Tuning a minibinder against a repressor of NAD biosynthesis

The target was an HTH-type transcriptional regulator from Gammaproteobacteria, a repressor of NAD biosynthesis genes, and the starting design was a 64-residue minibinder. Every structure and outcome here was computed, not measured.

Target, possibly one domain of the protein: MHYFDPPNIEKSILRKAGINETVLVPIKPFKGALPQNCLNNVKAYIDSFGGEVQLGWIFSIMGNIALKLTAHAVVKTNEQKFLCVTPNPYRKDKVRFSPDNGVNALIVNNFLPQKLVPLITNKMLDNYLALEREMNDLRLANSGLVSQKQVLDIQLKAQVLYPSILQLAKENTSQKDYCFCGSNKKRAKCCK

Starting design: MEELEKVKKDDHVFALFENDEGLVYPKDWIIVRDVKRDKNGKVYIKTDFFNGEFKPVTHVIKIV

This is the structural model for those sequences.
Amino acid sequence: MHYFDPPNIEKSILRKAGINETVLVPIKPFKGALPQNCLNNVKAYIDSFGGEVQLGWIFSIMGNIALKLTAHAVVKTNEQKFLCVTPNPYRKDKVRFSPDNGVNALIVNNFLPQKLVPLITNKMLDNYLALEREMNDLRLANSGLVSQKQVLDIQLKAQVLYPSILQLAKENTSQKDYCFCGSNKKRAKCCK
Amino acid sequence: MEELEKVKKDDHVFALFENDEGLVYPKDWIIVRDVKRDKNGKVYIKTDFFNGEFKPVTHVIKIV
Repeated sequence: MHYFDPPNIEKSILRKAGINETVLVPIKPFKGALPQNCLNNVKAYIDSFGGEVQLGWIFSIMGNIALKLTAHAVVKTNEQKFLCVTPNPYRKDKVRFSPDNGVNALIVNNFLPQKLVPLITNKMLDNYLALEREMNDLRLANSGLVSQKQVLDIQLKAQVLYPSILQLAKENTSQKDYCFCGSNKKRAKCCK
Repeated sequence: MEELEKVKKDDHVFALFENDEGLVYPKDWIIVRDVKRDKNGKVYIKTDFFNGEFKPVTHVIKIV
């Protein structure tokens, strides 16, 4: 079980993160664009074709219990349309995006942050998400290169919680929902 | 670790990618695209990171 980008995310879920609107942005990488390198891809595109950087958020969910906002960069073209130029191994042609240039203040050493939003009230989930935030903060503060001991200490604590997190996801995923496993199939037609 | 011996293609893992002097690049919730092992048993995995290149890992934890 992991964070995944379902075909649809309900507006009520996005509003829990303060997101009032999203757009579907086409993904059209150019030759030489690299995955997980959106700022540099966008800068390279603009150098060749014009436009400007547009920052904002992309989304994934974990079993209807957590929403992840991943900071992302797309091109705002001269025609005032958004274009994602970063390869997406999970999605071929479009990404759901919420424009927000306030993300610029959150960038550290060219690293883009994540935000984790609980979708249910549960203390064990809060403890788990706090460990994920701690890992993300450690990575950002050290430019992605971190002490093995610090990382393993956090990961061992998180690993103890994995079975309970899976059970919470199962309890909050109906047969009509997209499956908690991330297959993008309805649960009734997947893990049941 | 024993999970390094068992890691295979399509596993969803937490991984620590080796660098110098006890430092690592942690990657959580990643998909293993391929695995290779050298003659000494050192494990390399291919993922969507590092330009899709095989990179050595010191730890892998399978995500249930």

The binder's second strand ran along a target loop, with backbone hydrogen bonds from binder Gly22 and Val24 to target Gln148 and Val146. Its first and fourth strands covered the adjoining target helix, from Gln148 to Gln159. Farther out, binder Phe49 met target Gln36, and the binder's tail reached target Met1.

Round 1 put threonine in place of Phe14, which lay against target Met135, Val151 and Gln155, and tryptophan in place of Val24, which touched target Val146 and Gln148. The predicted call was worse, so the starting design remained the current lead. The variant could not be placed reliably. Either lost coverage of the helix or crowding beside the loop could have been responsible.

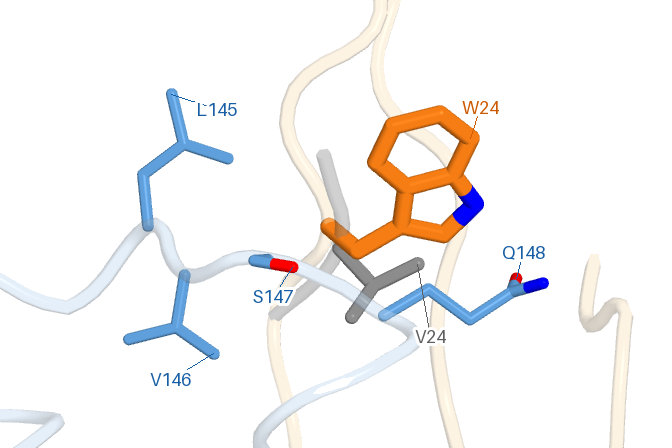
Tryptophan in place of Val24, laid onto the earlier pose by target Leu145 to Gln148, with the old side chain gray, the new one orange and target residues blue. Throughout, dashed lines are the polar contacts of just the one model drawn; some don't hold up in repeat predictions, and the text doesn't count them.

Round 2 tried leucine in place of Phe49, which rested on target Gln36, and histidine in place of Ile63, which grazed target Met1. Predicted affinity improved, and both mutations were kept. Leu49 touched target Pro35 as well as Gln36, while His63 settled against target His2. A closer fit at either edge may have helped.

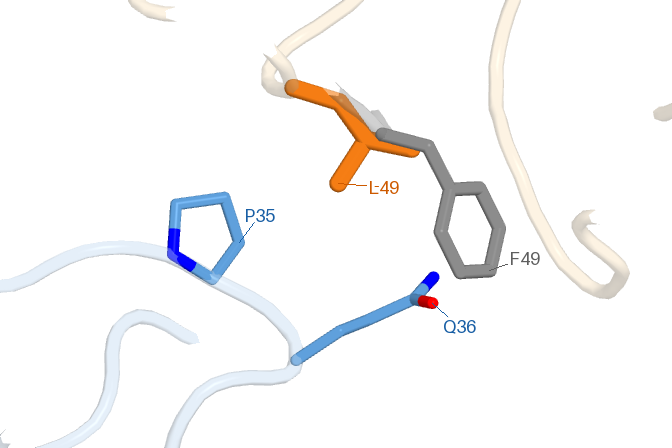
Leucine in place of Phe49, beside target Pro35 and Gln36.

Round 3 brought asparagine in place of Asp48, which brushed target Pro35 and Pro89, and isoleucine in place of Leu49, which sat against target Pro35 and Gln36. Following these mutations, the binder was expected to hold less tightly, and both were dropped. Asn48 stayed peripheral, but Ile49 lost Pro35, and binder His12 lost a hydrogen bond to target Tyr90. Those losses may explain the decline.

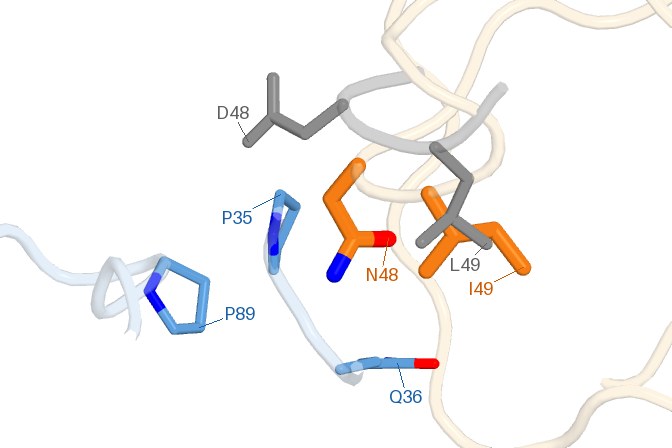
Isoleucine in place of Leu49 and asparagine in place of Asp48, with target Pro35, Gln36 and Pro89.

Round 4 used arginine in place of Val24, the backbone partner of target Val146, and lysine in place of Tyr25, which lay over target Gly144 and Leu145. In the model, this variant engaged the target less strongly than the current lead and was set aside. The pose shifted. Arg24 kept the backbone bond but no longer nestled against Val146, and Lys25 only skimmed the loop, suggesting that these long, flexible side chains together seated the strand poorly.

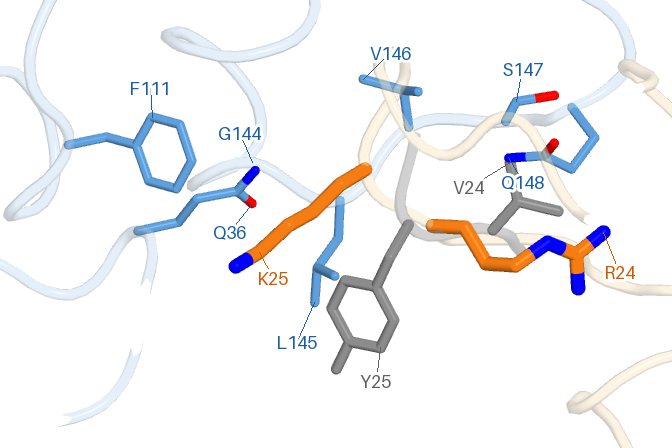
Arginine in place of Val24 and lysine in place of Tyr25, near target Gly144 to Gln148.

Round 5 made a single mutation, arginine in place of Tyr25, the residue covering target Gly144 and Leu145. It raised predicted affinity and joined the current lead. Arg25 still leaned on Leu145 and added a hydrogen bond to the backbone of target Ser143. Arginine probably suited this loop because its hydrocarbon stem could cover a leucine while its tip reached polar atoms.

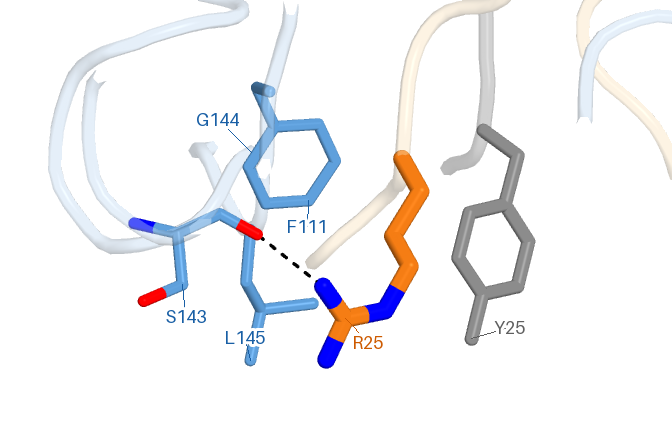
Arginine in place of Tyr25, with target Phe111, Ser143, Gly144 and Leu145.

Round 6 tested valine in place of Lys27, whose backbone hydrogen-bonded to target Arg139. I'd call this a predicted loss for binding, and the lysine stayed. Val27 only brushed target Gln36, and both the Arg139 bond and binder Arg25's bond to target Ser143 disappeared. A side chain can influence where its backbone lies, so valine may have nudged the strand out of position.

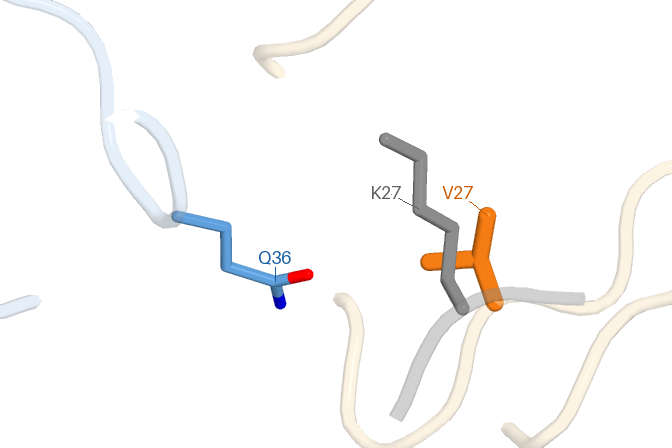
Valine in place of Lys27, near target Gln36.

Round 7 combined glutamine in place of Arg25, which contacted target Ser143 and Leu145, with methionine in place of Arg33, which hydrogen-bonded to the backbone of target Pro89 near the like-charged target Arg91. The predicted call was far worse, and neither was kept. Gln25 hardly reached the loop, Met33 had no lasting contact, and binder Leu23 came off target Leu145. Losing two anchors apparently outweighed any relief of charge repulsion.

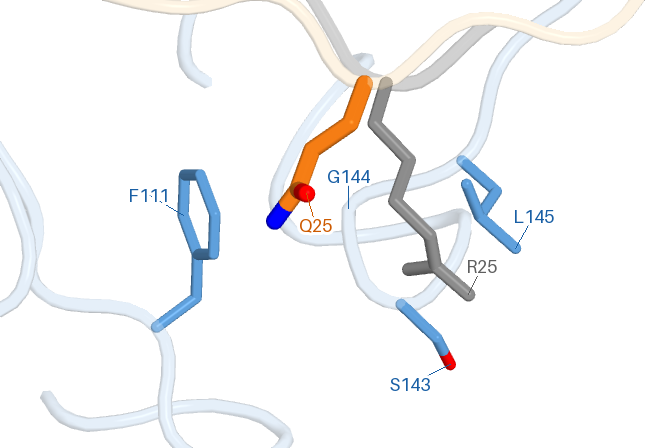
Glutamine in place of Arg25, with target Phe111, Ser143, Gly144 and Leu145.

Round 8 paired tyrosine in place of Phe14, then touching target Val151 and Gln155, with glutamine in place of Arg33, the partner of target Pro89. Predicted affinity weakened sharply, leaving the current lead unchanged. Tyr14 kept both helix contacts, but Gln33 found no stable partner, and the binder's backbone bonds to target Arg139 vanished. Two steep declines now shared the removal of Arg33, which suggested it mattered, though it was never changed alone.

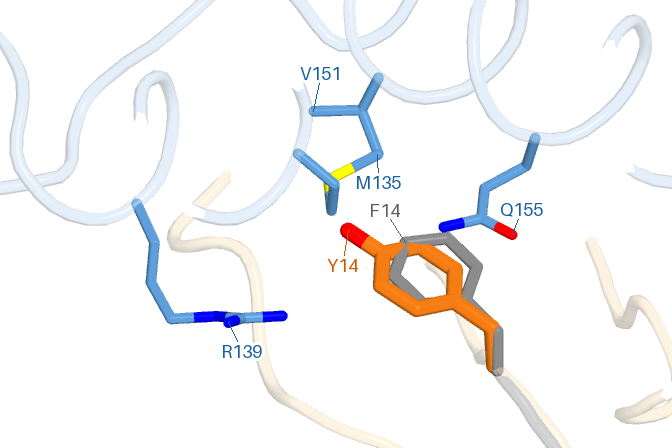
Tyrosine in place of Phe14, with target Met135, Arg139, Val151 and Gln155.

Round 9 introduced asparagine in place of Trp29, by then only glancing off the target, and tyrosine in place of His59, which touched target Leu152 and hydrogen-bonded to target Gln148. With these, the binder was expected to hold more tightly, and both carried forward. Asn29 remained marginal, while Tyr59 lay across target Leu152 and Gln155 and hydrogen-bonded to target Gln159. Its longer, hydroxyl-tipped ring plausibly suited this partly greasy, partly polar helix. Binder Arg25 lost its bond to target Ser143, so that bond appeared dispensable.

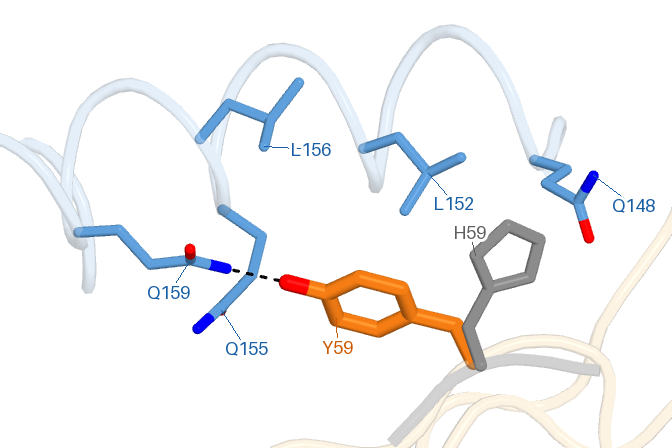
Tyrosine in place of His59, along target Gln148, Leu152, Gln155, Leu156 and Gln159.

Round 10 placed glutamine in place of Asn51, which grazed target Leu34, and tyrosine in place of His63, which touched target Met1 and His2 and hydrogen-bonded to the Met1 backbone. The modelled variant engaged the target about as strongly as the current lead and was not adopted. Gln51 stayed marginal, and Tyr63 covered the same residues without the bond. Binder His12 gained a bond to target His2, perhaps compensating.

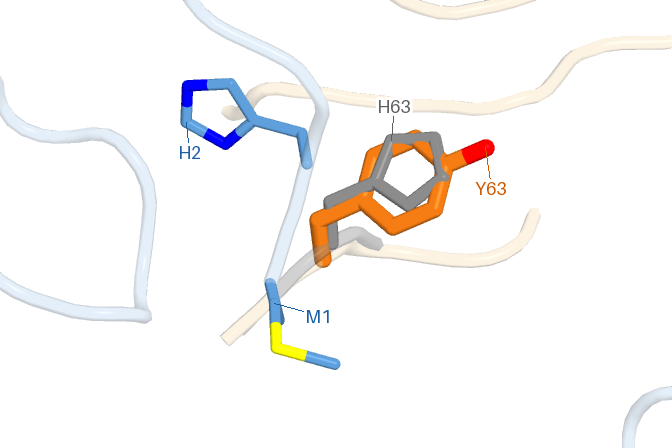
Tyrosine in place of His63, beside target Met1 and His2.

Round 11 tried asparagine in place of Glu2, which had no consistent target contact, and tryptophan in place of Phe14, then resting only on target Gln155. The pair lifted predicted affinity and was kept. Asn2 stayed off the interface, while Trp14 spanned target Val151 and Gln155. Broader coverage of the helix was the likelier cause, although the mutations were not separated.

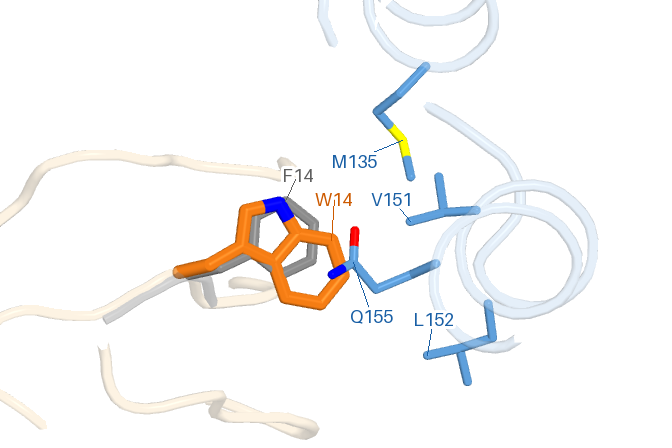
Tryptophan in place of Phe14, with target Met135, Val151, Leu152 and Gln155.

Round 12 used lysine in place of Asp20, which had no regular target partner, and valine in place of Leu49, which contacted target Pro35 and Gln36. I'd call the pair a predicted win, and it became the current lead. Lys20 remained unengaged. Val49 kept both contacts, while binder Asp48 and Asn51 closed onto target Pro35 and Leu34. The smaller side chain may have let its loop approach, though the charge reversal could also have contributed.

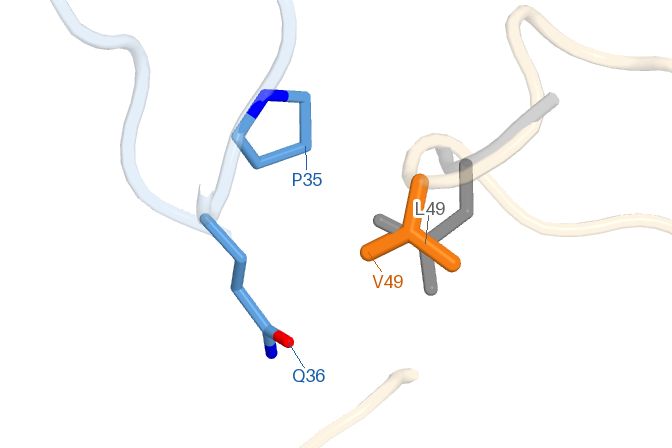
Valine in place of Leu49, beside target Pro35 and Gln36.

Round 13 tested threonine in place of Ile61, which lay against target Gln155 and Gln159, and lysine in place of His63, which touched target His2 and bonded to the Met1 backbone. The computed call was worse, and both were discarded. Thr61 traded the glutamines for target Tyr162, and Lys63 touched Met1 and His2 without the bond. Round 10 had tolerated losing that bond, so reduced helix coverage seemed the likelier cost.

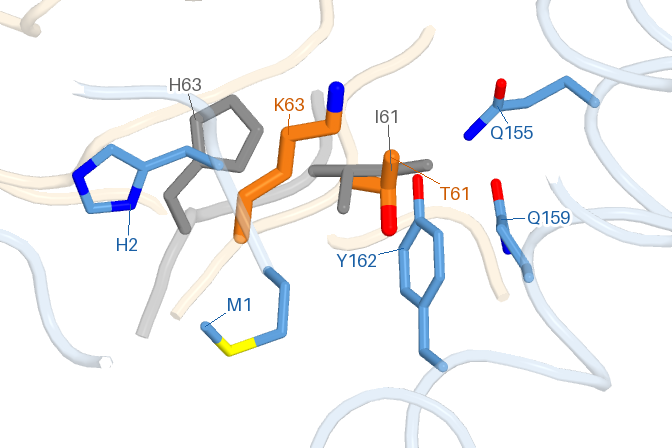
Lysine in place of His63 and threonine in place of Ile61, with target Met1, His2, Gln155, Gln159 and Tyr162.

Round 14 put leucine in place of Val24, which bonded to target Val146 and touched Gln148, and isoleucine in place of Val64, which skimmed target Met1 and Cys181. Predicted affinity fell steeply, and both valines stayed. Leu24 kept its backbone bond and reached target Val151, but the binder took a different pose, with Ile64 grazing target Gln36 and Thr70. Every larger residue at position 24 had accompanied a decline, hinting at limited room, though each came with another mutation.

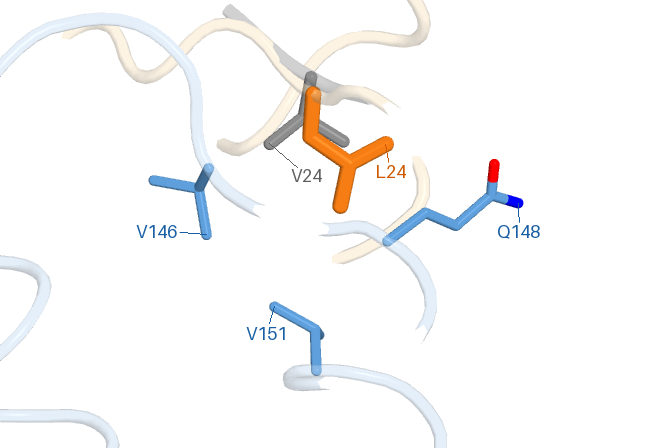
Leucine in place of Val24, with the old binder laid onto the new pose by target Val146, Gln148 and Val151.

Round 15 brought phenylalanine in place of Leu16, which touched target Val151 and Leu152, and isoleucine in place of Pro26, which touched target Val146 and Val151. Afterward the binder was expected to hold far less tightly, and neither survived. Phe16 exchanged Leu152 for target Met135. Ile26 left Val151 for target Arg139 and gained a backbone bond to target Gly144, while binder Trp14 lost Val151 and Gln155. The added bulk probably disrupted a close hydrophobic fit.

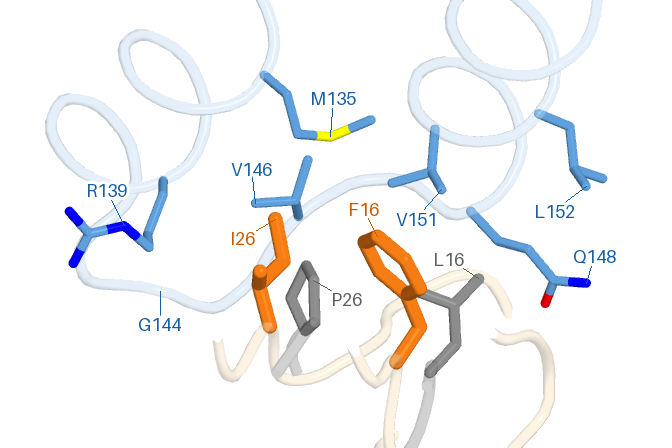
Isoleucine in place of Pro26 and phenylalanine in place of Leu16, with target residues including Met135, Val146, Val151 and Leu152.

Round 16 changed one residue, with threonine in place of Asn19, which rested against target Leu145. The variant was predicted to engage the target far less strongly than the current lead and was dropped. No trustworthy pose emerged. Earlier leads had managed without the Leu145 contact, so contacts alone did not explain this. Asparagine may have helped shape the nearby turn.

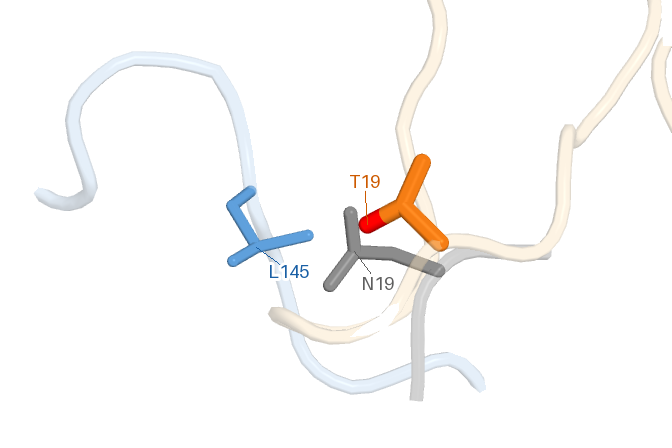
Threonine in place of Asn19, laid onto the earlier pose beside target Leu145.

Round 17 tried tyrosine in place of Asp48, which met target Pro35, and tryptophan in place of Asn51, which met target Leu34. Together they cut predicted affinity heavily and were not kept. Trp51 retained Leu34, but Tyr48 only brushed Pro35, and binder His12 and Asp28 lost hydrogen bonds to target Tyr90 and Gln36. The large rings may have pushed this edge away.

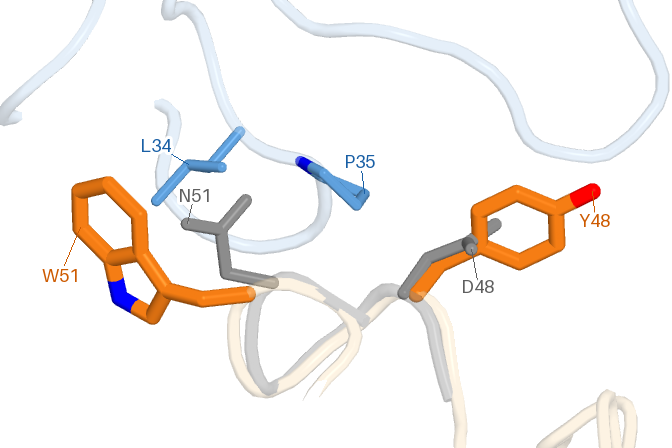
Tryptophan in place of Asn51 and tyrosine in place of Asp48, with target Leu34 and Pro35.

The best design overall came from round 12. It carried Asn2, Trp14, Lys20, Arg25, Asn29, Val49, Tyr59 and His63, had a confidently modelled interface, and was predicted to bind far better than the start.

Final design: MNELEKVKKDDHVWALFENKEGLVRPKDNIIVRDVKRDKNGKVYIKTDVFNGEFKPVTYVIKHV

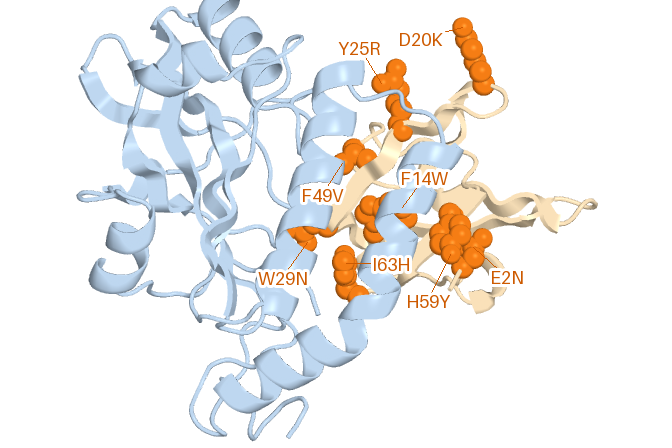
The final complex, with the target pale blue, the binder pale orange and side chains that differ from the start as orange spheres.

For this target, the predictions favored a binder strand hydrogen-bonded to the backbone of target Val146 and Gln148, with compact Val24 and Pro26 and a long Arg25 over target Leu145. The target helix from Val151 to Gln159 was best covered by aromatic rings at binder positions 14 and 59 and aliphatic side chains at 16 and 61. Around the edges, the models preferred a small hydrophobic residue at binder position 49 against target Pro35 and Gln36, and accepted histidine or tyrosine at 63 against target His2.

The predictions also favored keeping binder Asn19, Lys27 and, less certainly, Arg33, despite its positively charged neighbour on the target. They argued against extra bulk at binder positions 16, 24, 26, 48 and 51, and against threonine at 14 or 61, although those cautions all came from paired mutations.